The target is an HTH cro/C1-type domain-containing protein from Bacteroidota.

Target sequence: MSTNVIKKNKTKQIRLDICSQFSRVCNMDDIDLFKKNLGKRIAQLREERGLTQPNLGALINKDFQSISRIENGHVNASGYILKQIADALKVSMNDLFDFDSTID

Starting minibinder: PSLAEKFKEFLKDIRSVAEKNASKFDEDAMNTFKNMASKHEKLLAEYEEALKSDASPKKKEKRLKRLERKIQSLEKKMVKFMMVILTDN

The predicted pose of the binder on its target:
């Protein structure tokens, strides 16, 4: 079993444990909506800085397809990747997470 | 338990998770969490004040529903932020 598979299982279990502990406000629909709204926020901040998806990708050593998947809400971006994006856009994590999680 | 008590319990519980996992928070992440927790405290205080208000029943219910939506939206964001921080490695 590869190191990447072991890490995926550990991160999945952590998410399940947190979601279970906060079940009143955590479900699959909330996770999907969060990913979409975070992606929209990243795109907004990137566009405000005159950056293309390839530009942002180059700043964090990722291809533009990786940026596109994050911005369209198709992936759970790791905290590490989100910190790299925040640094590249010259914003804090507070600024990055400054969106309403209930608006589609 | 009342909805206000559920909001109080959430804040207590999410702060406990942050304290137990403080080593996962860099300065920026901790400031972000503290700002969200402070906003939750302020909204909860507004919610409790609205419960005690002498406003008309229609105005009271409208304000309570607005505050409830804001608090729950923030709670969902705080849980997802916590997931991000805890899965950083």

All structures and outcomes here come from a prediction model rather than from experiments, so real binding may differ.

What happens when the starting binder takes p.Phe7Leu, p.Asp28Asn, p.Glu75Asp and p.Leu86Arg? Its Phe7 grazes target Arg24, Asp28 meets target Ser92 and Met93, Glu75 forms a salt bridge with target Arg24, and Leu86 rests on target Ile14 and Ile18.

Result: The modelled interaction gets much weaker, and the starting design remains the parent for the next step. The binder shifts, Asp75 has no lasting contact, and Arg86 moves to target Ala77 and Ser78. Shortening the acid and putting a charge on a hydrophobic patch are both plausible causes.

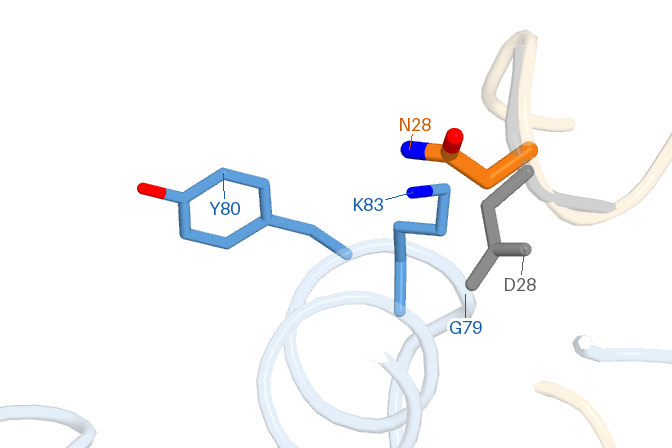
Binder p.Asp28Asn near target Gly79, Tyr80 and Lys83, with the old binder overlaid on the new pose (old side chain gray, new orange, target blue). These views use one predicted model apiece and draw its polar contacts as dashes; the text counts only contacts that most of the models share.

How does the binder fare with p.Lys6Ile, p.Asp28Leu, p.Glu75Lys and p.Asp88Tyr? In the parent, Lys6 and Glu75 hold target Arg24, while Asp28 and Asp88 hydrogen-bond to the target backbone at Met93 and Tyr80, respectively.

Result: This variant ranks far lower and is dropped. The model cannot place it reliably, so its contacts are unknown. Repulsion between binder Lys75 and target Arg24 may contribute.

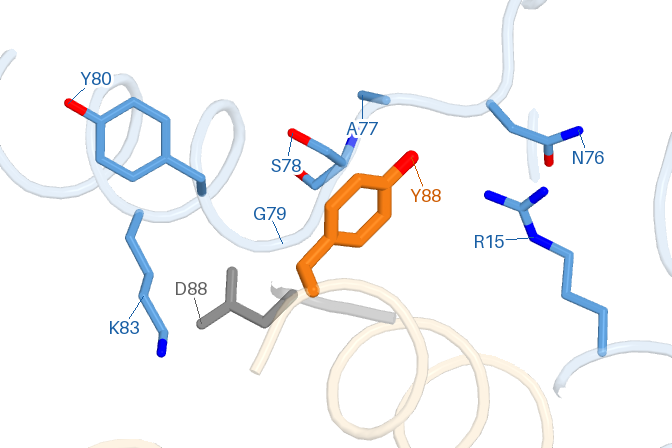
Binder p.Asp88Tyr, overlaid on the parent's pose, near target Ser78, Gly79 and Tyr80.

What do p.Gln72Ala, p.Lys80Leu, p.Phe81Arg and p.Val84Leu do to the binder's third helix? Gln72 brushes target Arg24, and Lys80 lies across target Asp30, Ile31 and Phe34. Phe81 and Val84 share target Phe97, with Val84 also reaching target Leu82.

Result: The set comes out behind in the prediction, so the parent stays. Binder Leu80 and Arg81 keep the old partners, but Leu84 trades its own for target Phe34. That trade, or a charge beside target Phe97, could explain the loss.

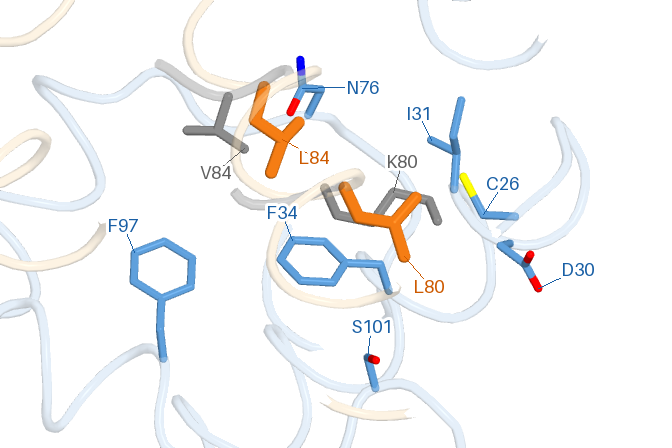
Binder p.Lys80Leu and p.Val84Leu with target Asp30, Ile31, Phe34 and Phe97.

What about p.Thr32Val alone? Thr32, in the binder's second helix, sits against target Asn94 and hydrogen-bonds to its backbone.

Result: The modelled interface deteriorates, and the parent is retained. Valine touches target Met93 and Asn94 but has no hydroxyl for the hydrogen bond. Binder Asp28 also swaps its bond to target Met93 for a salt bridge with target Lys83, and binder Met36 leaves target Phe97. Here the new contacts apparently fail to repay the lost ones.

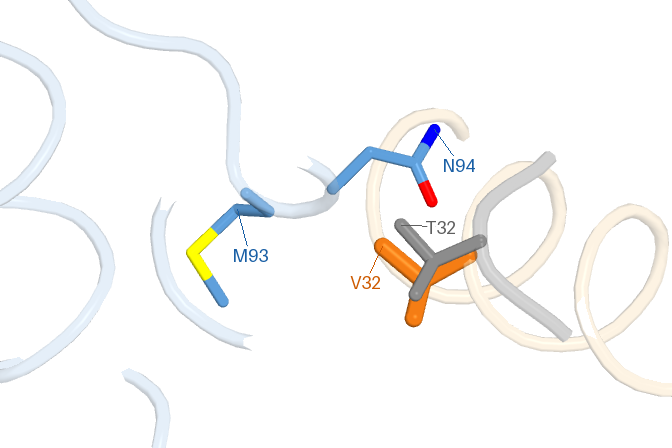
Binder p.Thr32Val beside target Met93 and Asn94.

And if p.Thr32Val comes with p.Lys70Arg, p.Lys80Ser and p.Met83Ile? Binder Thr32 bonds to target Asn94, and Lys70 has no regular partner. Lys80 spans target Asp30, Ile31 and Phe34, and Met83 meets target Arg15, Ile18 and Cys19.

Result: The modelled interaction gets stronger, and all four mutations enter the new parent. Binder Val32 touches target Met93, Asn94 and Phe97, while Ile83 exchanges target Cys19 for Ile31. Ser80 keeps only target Phe34, which binder Lys77 and Phe81 now reach too, and Arg70 stays free. A smaller residue at 80 may let the helix settle closer, but no single mutation can claim the gain.

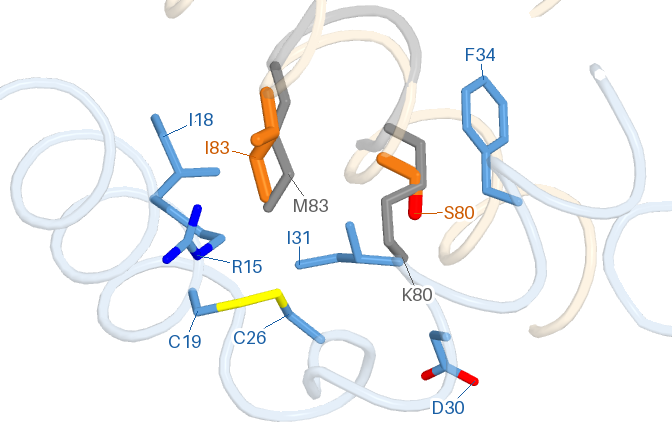
Binder p.Met83Ile and p.Lys80Ser among target Arg15, Ile18, Ile31 and Phe34.

What does p.Val84Met change? In this parent, Val84 on the third helix touches only target Phe34.

Result: By the model, the variant is more likely to bind, and it becomes the parent. Met84 keeps target Phe34 and adds Leu82 and Phe97. Its long, flexible side chain probably fills this hydrophobic pocket better than valine does. The branched leucine tried earlier, among other mutations, reached only target Phe34.

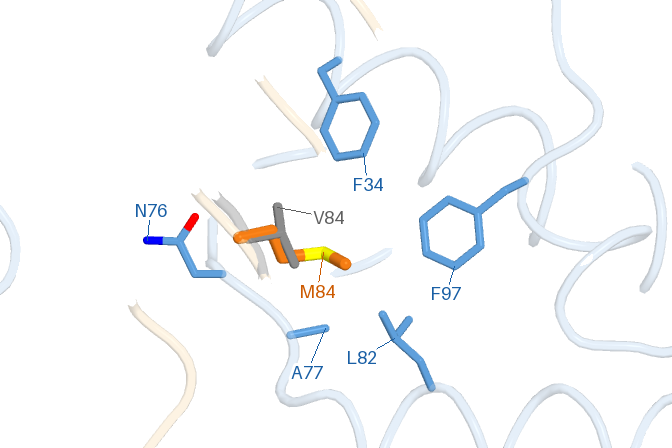
Binder p.Val84Met with target Phe34, Leu82 and Phe97.

How does p.Val79Phe play out on the same helix? Binder Val79 lies against target Phe22 and Cys26.

Result: It ranks lower, and valine stays. The ring adds target Ile18, Cys19 and Val25 to its partners, but binder Glu75 and Lys76 both lose target Val25. The extra bulk seems to displace useful neighbours, so touching more of the target need not mean a better fit.

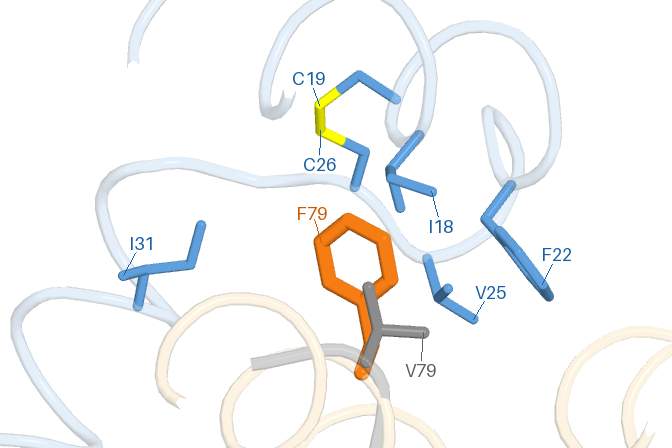
Binder p.Val79Phe among target Ile18, Cys19, Phe22, Val25 and Cys26.

What follows from p.Thr87His? Thr87, at the end of the binder's third helix, contacts target Thr11 and Ile14.

Result: Histidine comes out behind in the prediction and is not kept. It holds target Thr11 but loses Ile14, suggesting that the compact threonine, with its methyl group, suits this spot better than a polar ring.

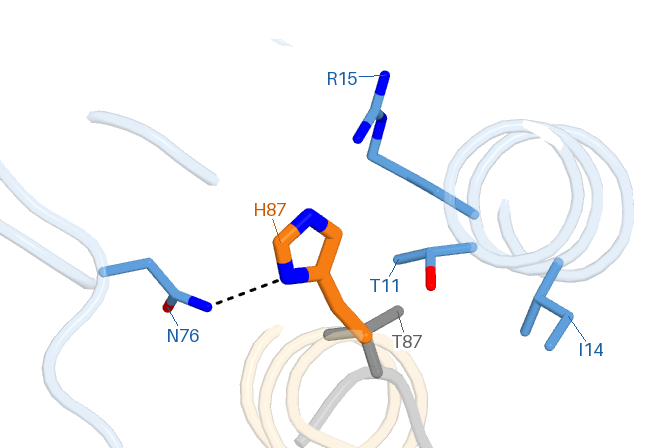
Binder p.Thr87His near target Thr11, Ile14 and Arg15.

Where do p.Val17Ala, p.Val32Ala, p.Lys77Arg and p.Asn89Gln lead? Binder Val17 touches target Phe22, Val32 covers target Met93, Asn94 and Phe97, and Asn89 meets target Lys7. Lys77 hydrogen-bonds to the target backbone at Phe97 and Phe99.

Result: The modelled interface deteriorates sharply, and none is adopted. Binder Ala17 hardly reaches target Phe22, and Ala32 loses target Phe97. Arg77 gives up the backbone bonds and lies on target Phe34 and Ile103, while Gln89 moves to target Tyr80. Thinner hydrophobic packing and lost hydrogen bonds may share the blame.

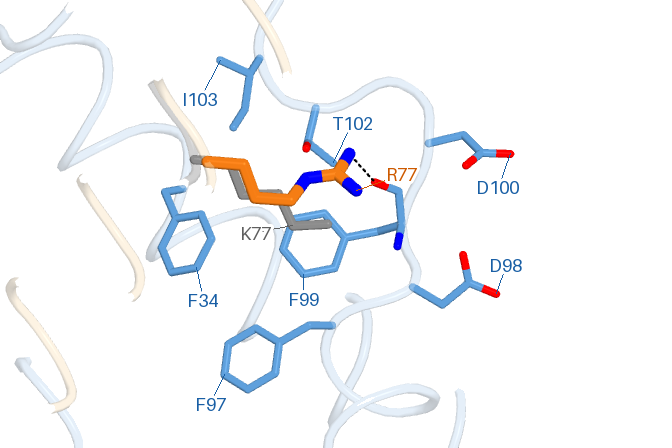
Binder p.Lys77Arg with target Phe34, Phe97, Phe99 and Ile103.

What is the effect of p.Gln72Leu, p.Ser73Glu, p.Ile83Phe and p.Thr87Asp? Binder Gln72 and Ser73 only skim the target. Ile83 sits on target Arg15, Ile18 and Ile31, and Thr87 on target Thr11 and Ile14.

Result: The model makes this variant less likely to bind, so the parent stands. Binder Phe83 adds target Cys19 and Cys26, and Glu73 engages target Ser101 and Thr102. Asp87 gains a salt bridge to target Arg15 and a hydrogen bond to target Asn76. These gains do not explain the outcome, though Asp87, like histidine before it, loses target Ile14.

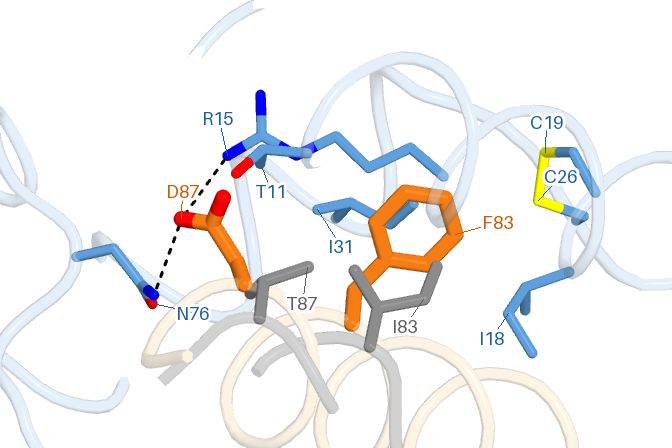
Binder p.Ile83Phe and p.Thr87Asp near target Thr11, Arg15, Ile18 and Asn76.

How do p.Lys39Phe, p.Lys77Gln, p.Ile83Met and p.Asp88Pro compare with the parent? Binder Lys39 grazes target Asp100, and Ile83 rests on target Arg15, Ile18 and Ile31. Lys77 bonds to the target backbone at Phe97 and Phe99, as the loop residue Asp88 does at target Gly79.

Result: The two rank about level, and the parent is kept. Binder Gln77 preserves the backbone bonds, Met83 adds target Cys19, and Phe39 finds no stable partner. Pro88 loses its predecessor's hydrogen bond, but binder Asp26 now bonds to target Gly79 and Tyr80, perhaps compensating.

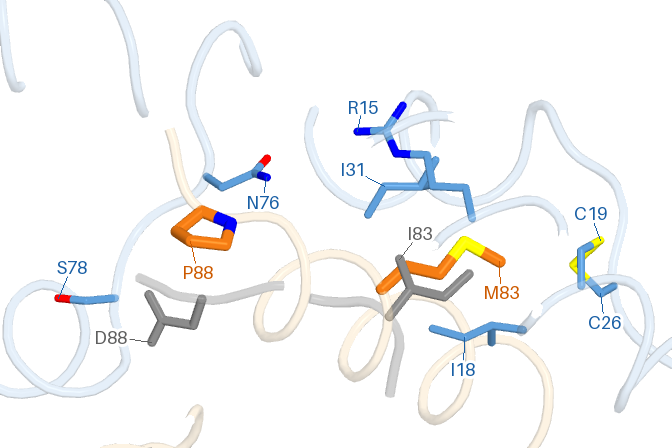
Binder p.Ile83Met and p.Asp88Pro with target Arg15, Ile18, Cys19, Asn76 and Ser78.

What does the model make of p.Asn35Ser? Asn35, in the binder's second helix, leans on target Asn94.

Result: The prediction is about the same, and asparagine stays. The shorter serine scarcely reaches target Asn94, which suggests that this contact contributes little.

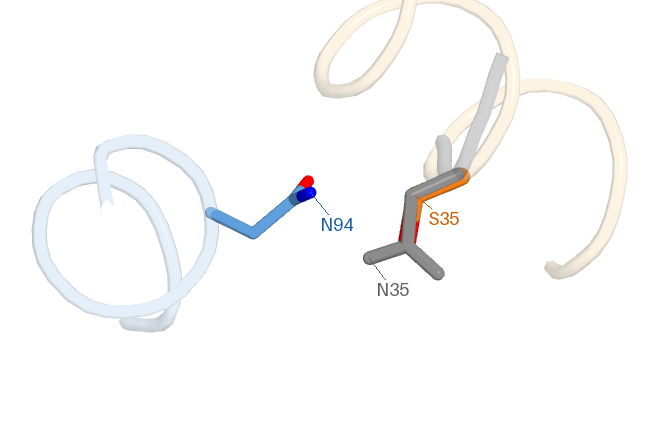
Binder p.Asn35Ser beside target Asn94.

What happens with p.Asn89Gln by itself? Asn89, the binder's C-terminal residue, touches target Lys7.

Result: The modelled interaction is essentially unchanged, and the parent carries on. Gln89 only brushes target Lys7. The steep fall in the earlier step containing this mutation therefore probably depended on its companions.

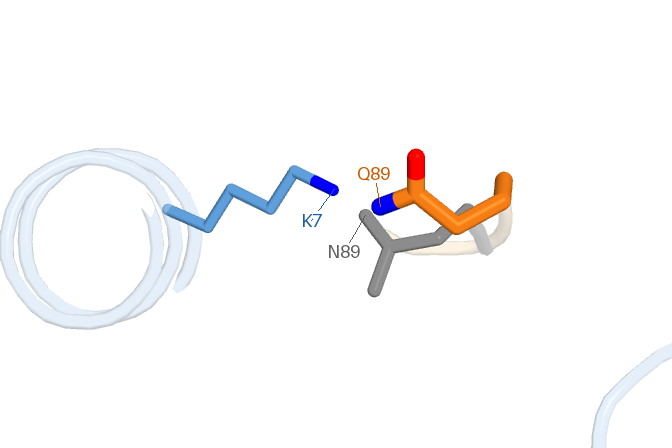
Binder p.Asn89Gln beside target Lys7.

How does the binder respond to p.Asp13Val, p.Val32Ile, p.Glu75Thr and p.Phe81Ile? Its Asp13 touches target Phe22, and Val32 covers target Met93, Asn94 and Phe97. Glu75 pairs with target Arg24, while Phe81 lies against target Phe34 and Phe97.

Result: The variant falls far behind in the prediction and is discarded. Binder Val13 and Ile81 keep the old partners, but Ile32 loses target Asn94. Thr75 cannot form the salt bridge, and binder Lys6 lets go of target Arg24 as well. Releasing that arginine is a likely cause, though this step does not isolate it.

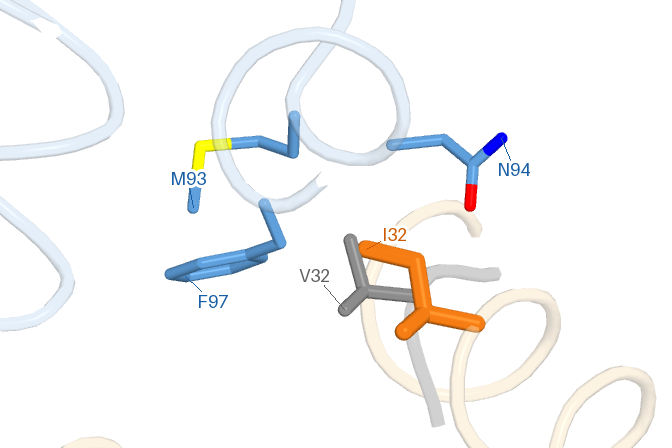
Binder p.Val32Ile with target Met93, Asn94 and Phe97.

What about p.Asp13Gln? Asp13, in the binder's first helix, rests against the ring of target Phe22.

Result: The ranking hardly moves, so aspartate remains. Glutamine makes the same contact, implying that a negative charge is not needed here.

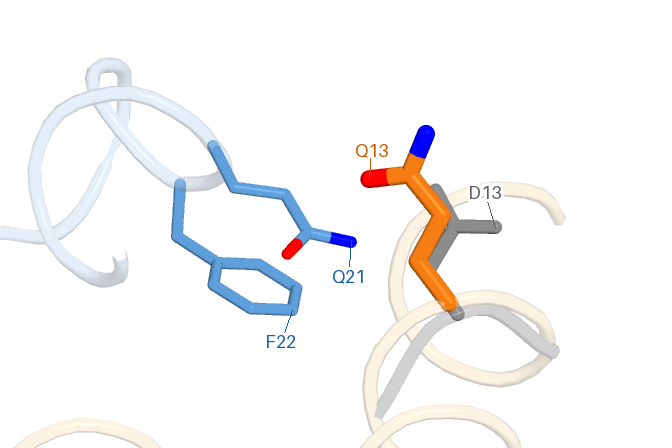
Binder p.Asp13Gln near target Gln21 and Phe22.

What comes of p.Ile14Arg, p.Val32Leu, p.Glu75Ile and p.Leu86Met? Binder Ile14 helps surround target Phe22, and Val32 meets target Met93, Asn94 and Phe97. Glu75 bridges to target Arg24, and Leu86 covers the target's own Ile14 and Ile18.

Result: Binding becomes much less likely, by the model, and the parent is unchanged. The binder slides, with its Arg14 and Phe10 off target Phe22 and its Lys6 and Ile75 off target Arg24. Leu32 loses target Met93, and Met86 lies on target Arg15 and Ile18. A charge in the hydrophobic cluster, together with the missing salt bridge, could account for the move.

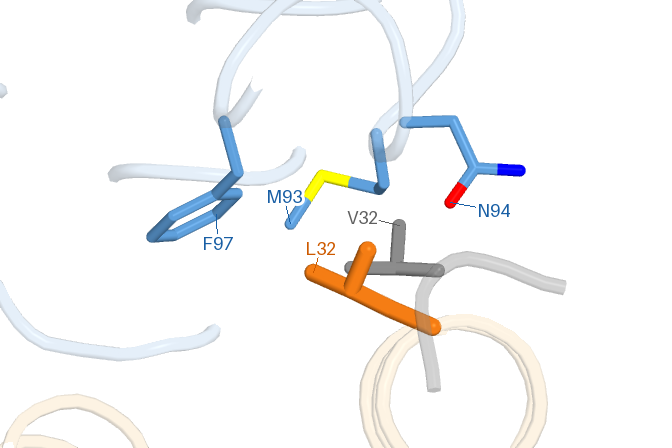
Binder p.Val32Leu with target Met93, Asn94 and Phe97.

How does p.Lys77Met fare? Binder Lys77 lies along target Phe34 and Phe99 and hydrogen-bonds to the target backbone at Phe97 and Phe99.

Result: It comes out roughly even in the prediction and is not adopted. Met77 loses the hydrogen bonds but nestles among target Phe34, Phe97 and Phe99, while binder Arg70 and Leu74 pick up target Ile103. The new contacts appear to offset the lost bonds.

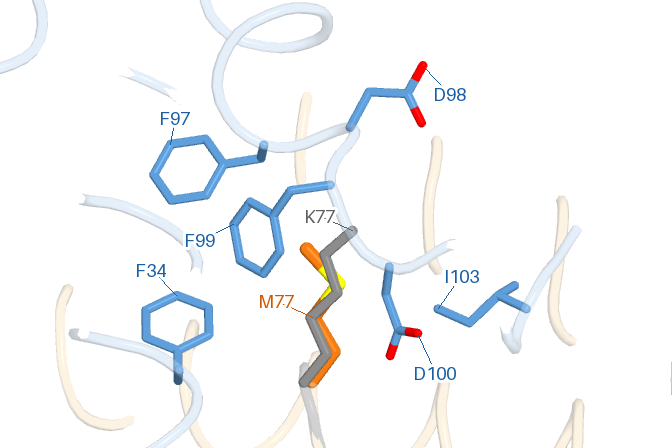
Binder p.Lys77Met among target Phe34, Phe97, Phe99 and Ile103.

The best design overall carries p.Thr32Val, p.Lys70Arg, p.Lys80Ser, p.Met83Ile and p.Val84Met. It ranks far higher than the start, and its interface is predicted with confidence.

Its sequence: PSLAEKFKEFLKDIRSVAEKNASKFDEDAMNVFKNMASKHEKLLAEYEEALKSDASPKKKEKRLKRLERRIQSLEKKMVSFMIMILTDN

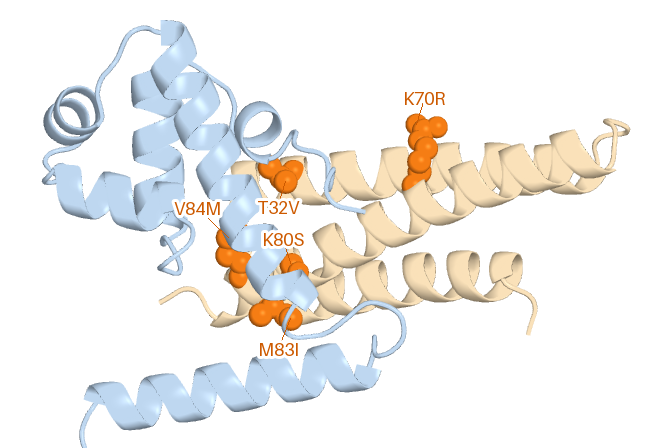
The whole final complex, with the target pale blue, the binder pale orange and side chains that differ from the start as orange spheres.

The predictions favor a binder whose third helix fits closely against the target's hydrophobic surface. The clearest gain is a long, flexible methionine at binder position 84, reaching target Phe34, Leu82 and Phe97. Nearby, the best design has a small Ser80, an aromatic Phe81 and an aliphatic Ile83, though none was tested alone. Binder position 77 can work through lysine's backbone bonds or methionine's packing. Valine at binder position 32 depends on context, losing alone but belonging to a winning set.

The model also appears to favor hydrophobic binder residues at 10, 14 and 17 around target Phe22, and a glutamate at 75 to pair with target Arg24. Every variant that replaces this glutamate ranks far lower, always with other mutations alongside. Binder positions 13, 35 and 89 tolerate the polar swaps tried singly.

The predictions argue against rings at binder positions 79 and 87, where compact valine and threonine do better. More tentatively, they argue against trimming binder Val17 and Val32 to alanine, and against arginine in place of the hydrophobic side chains at binder positions 14, 81 and 86.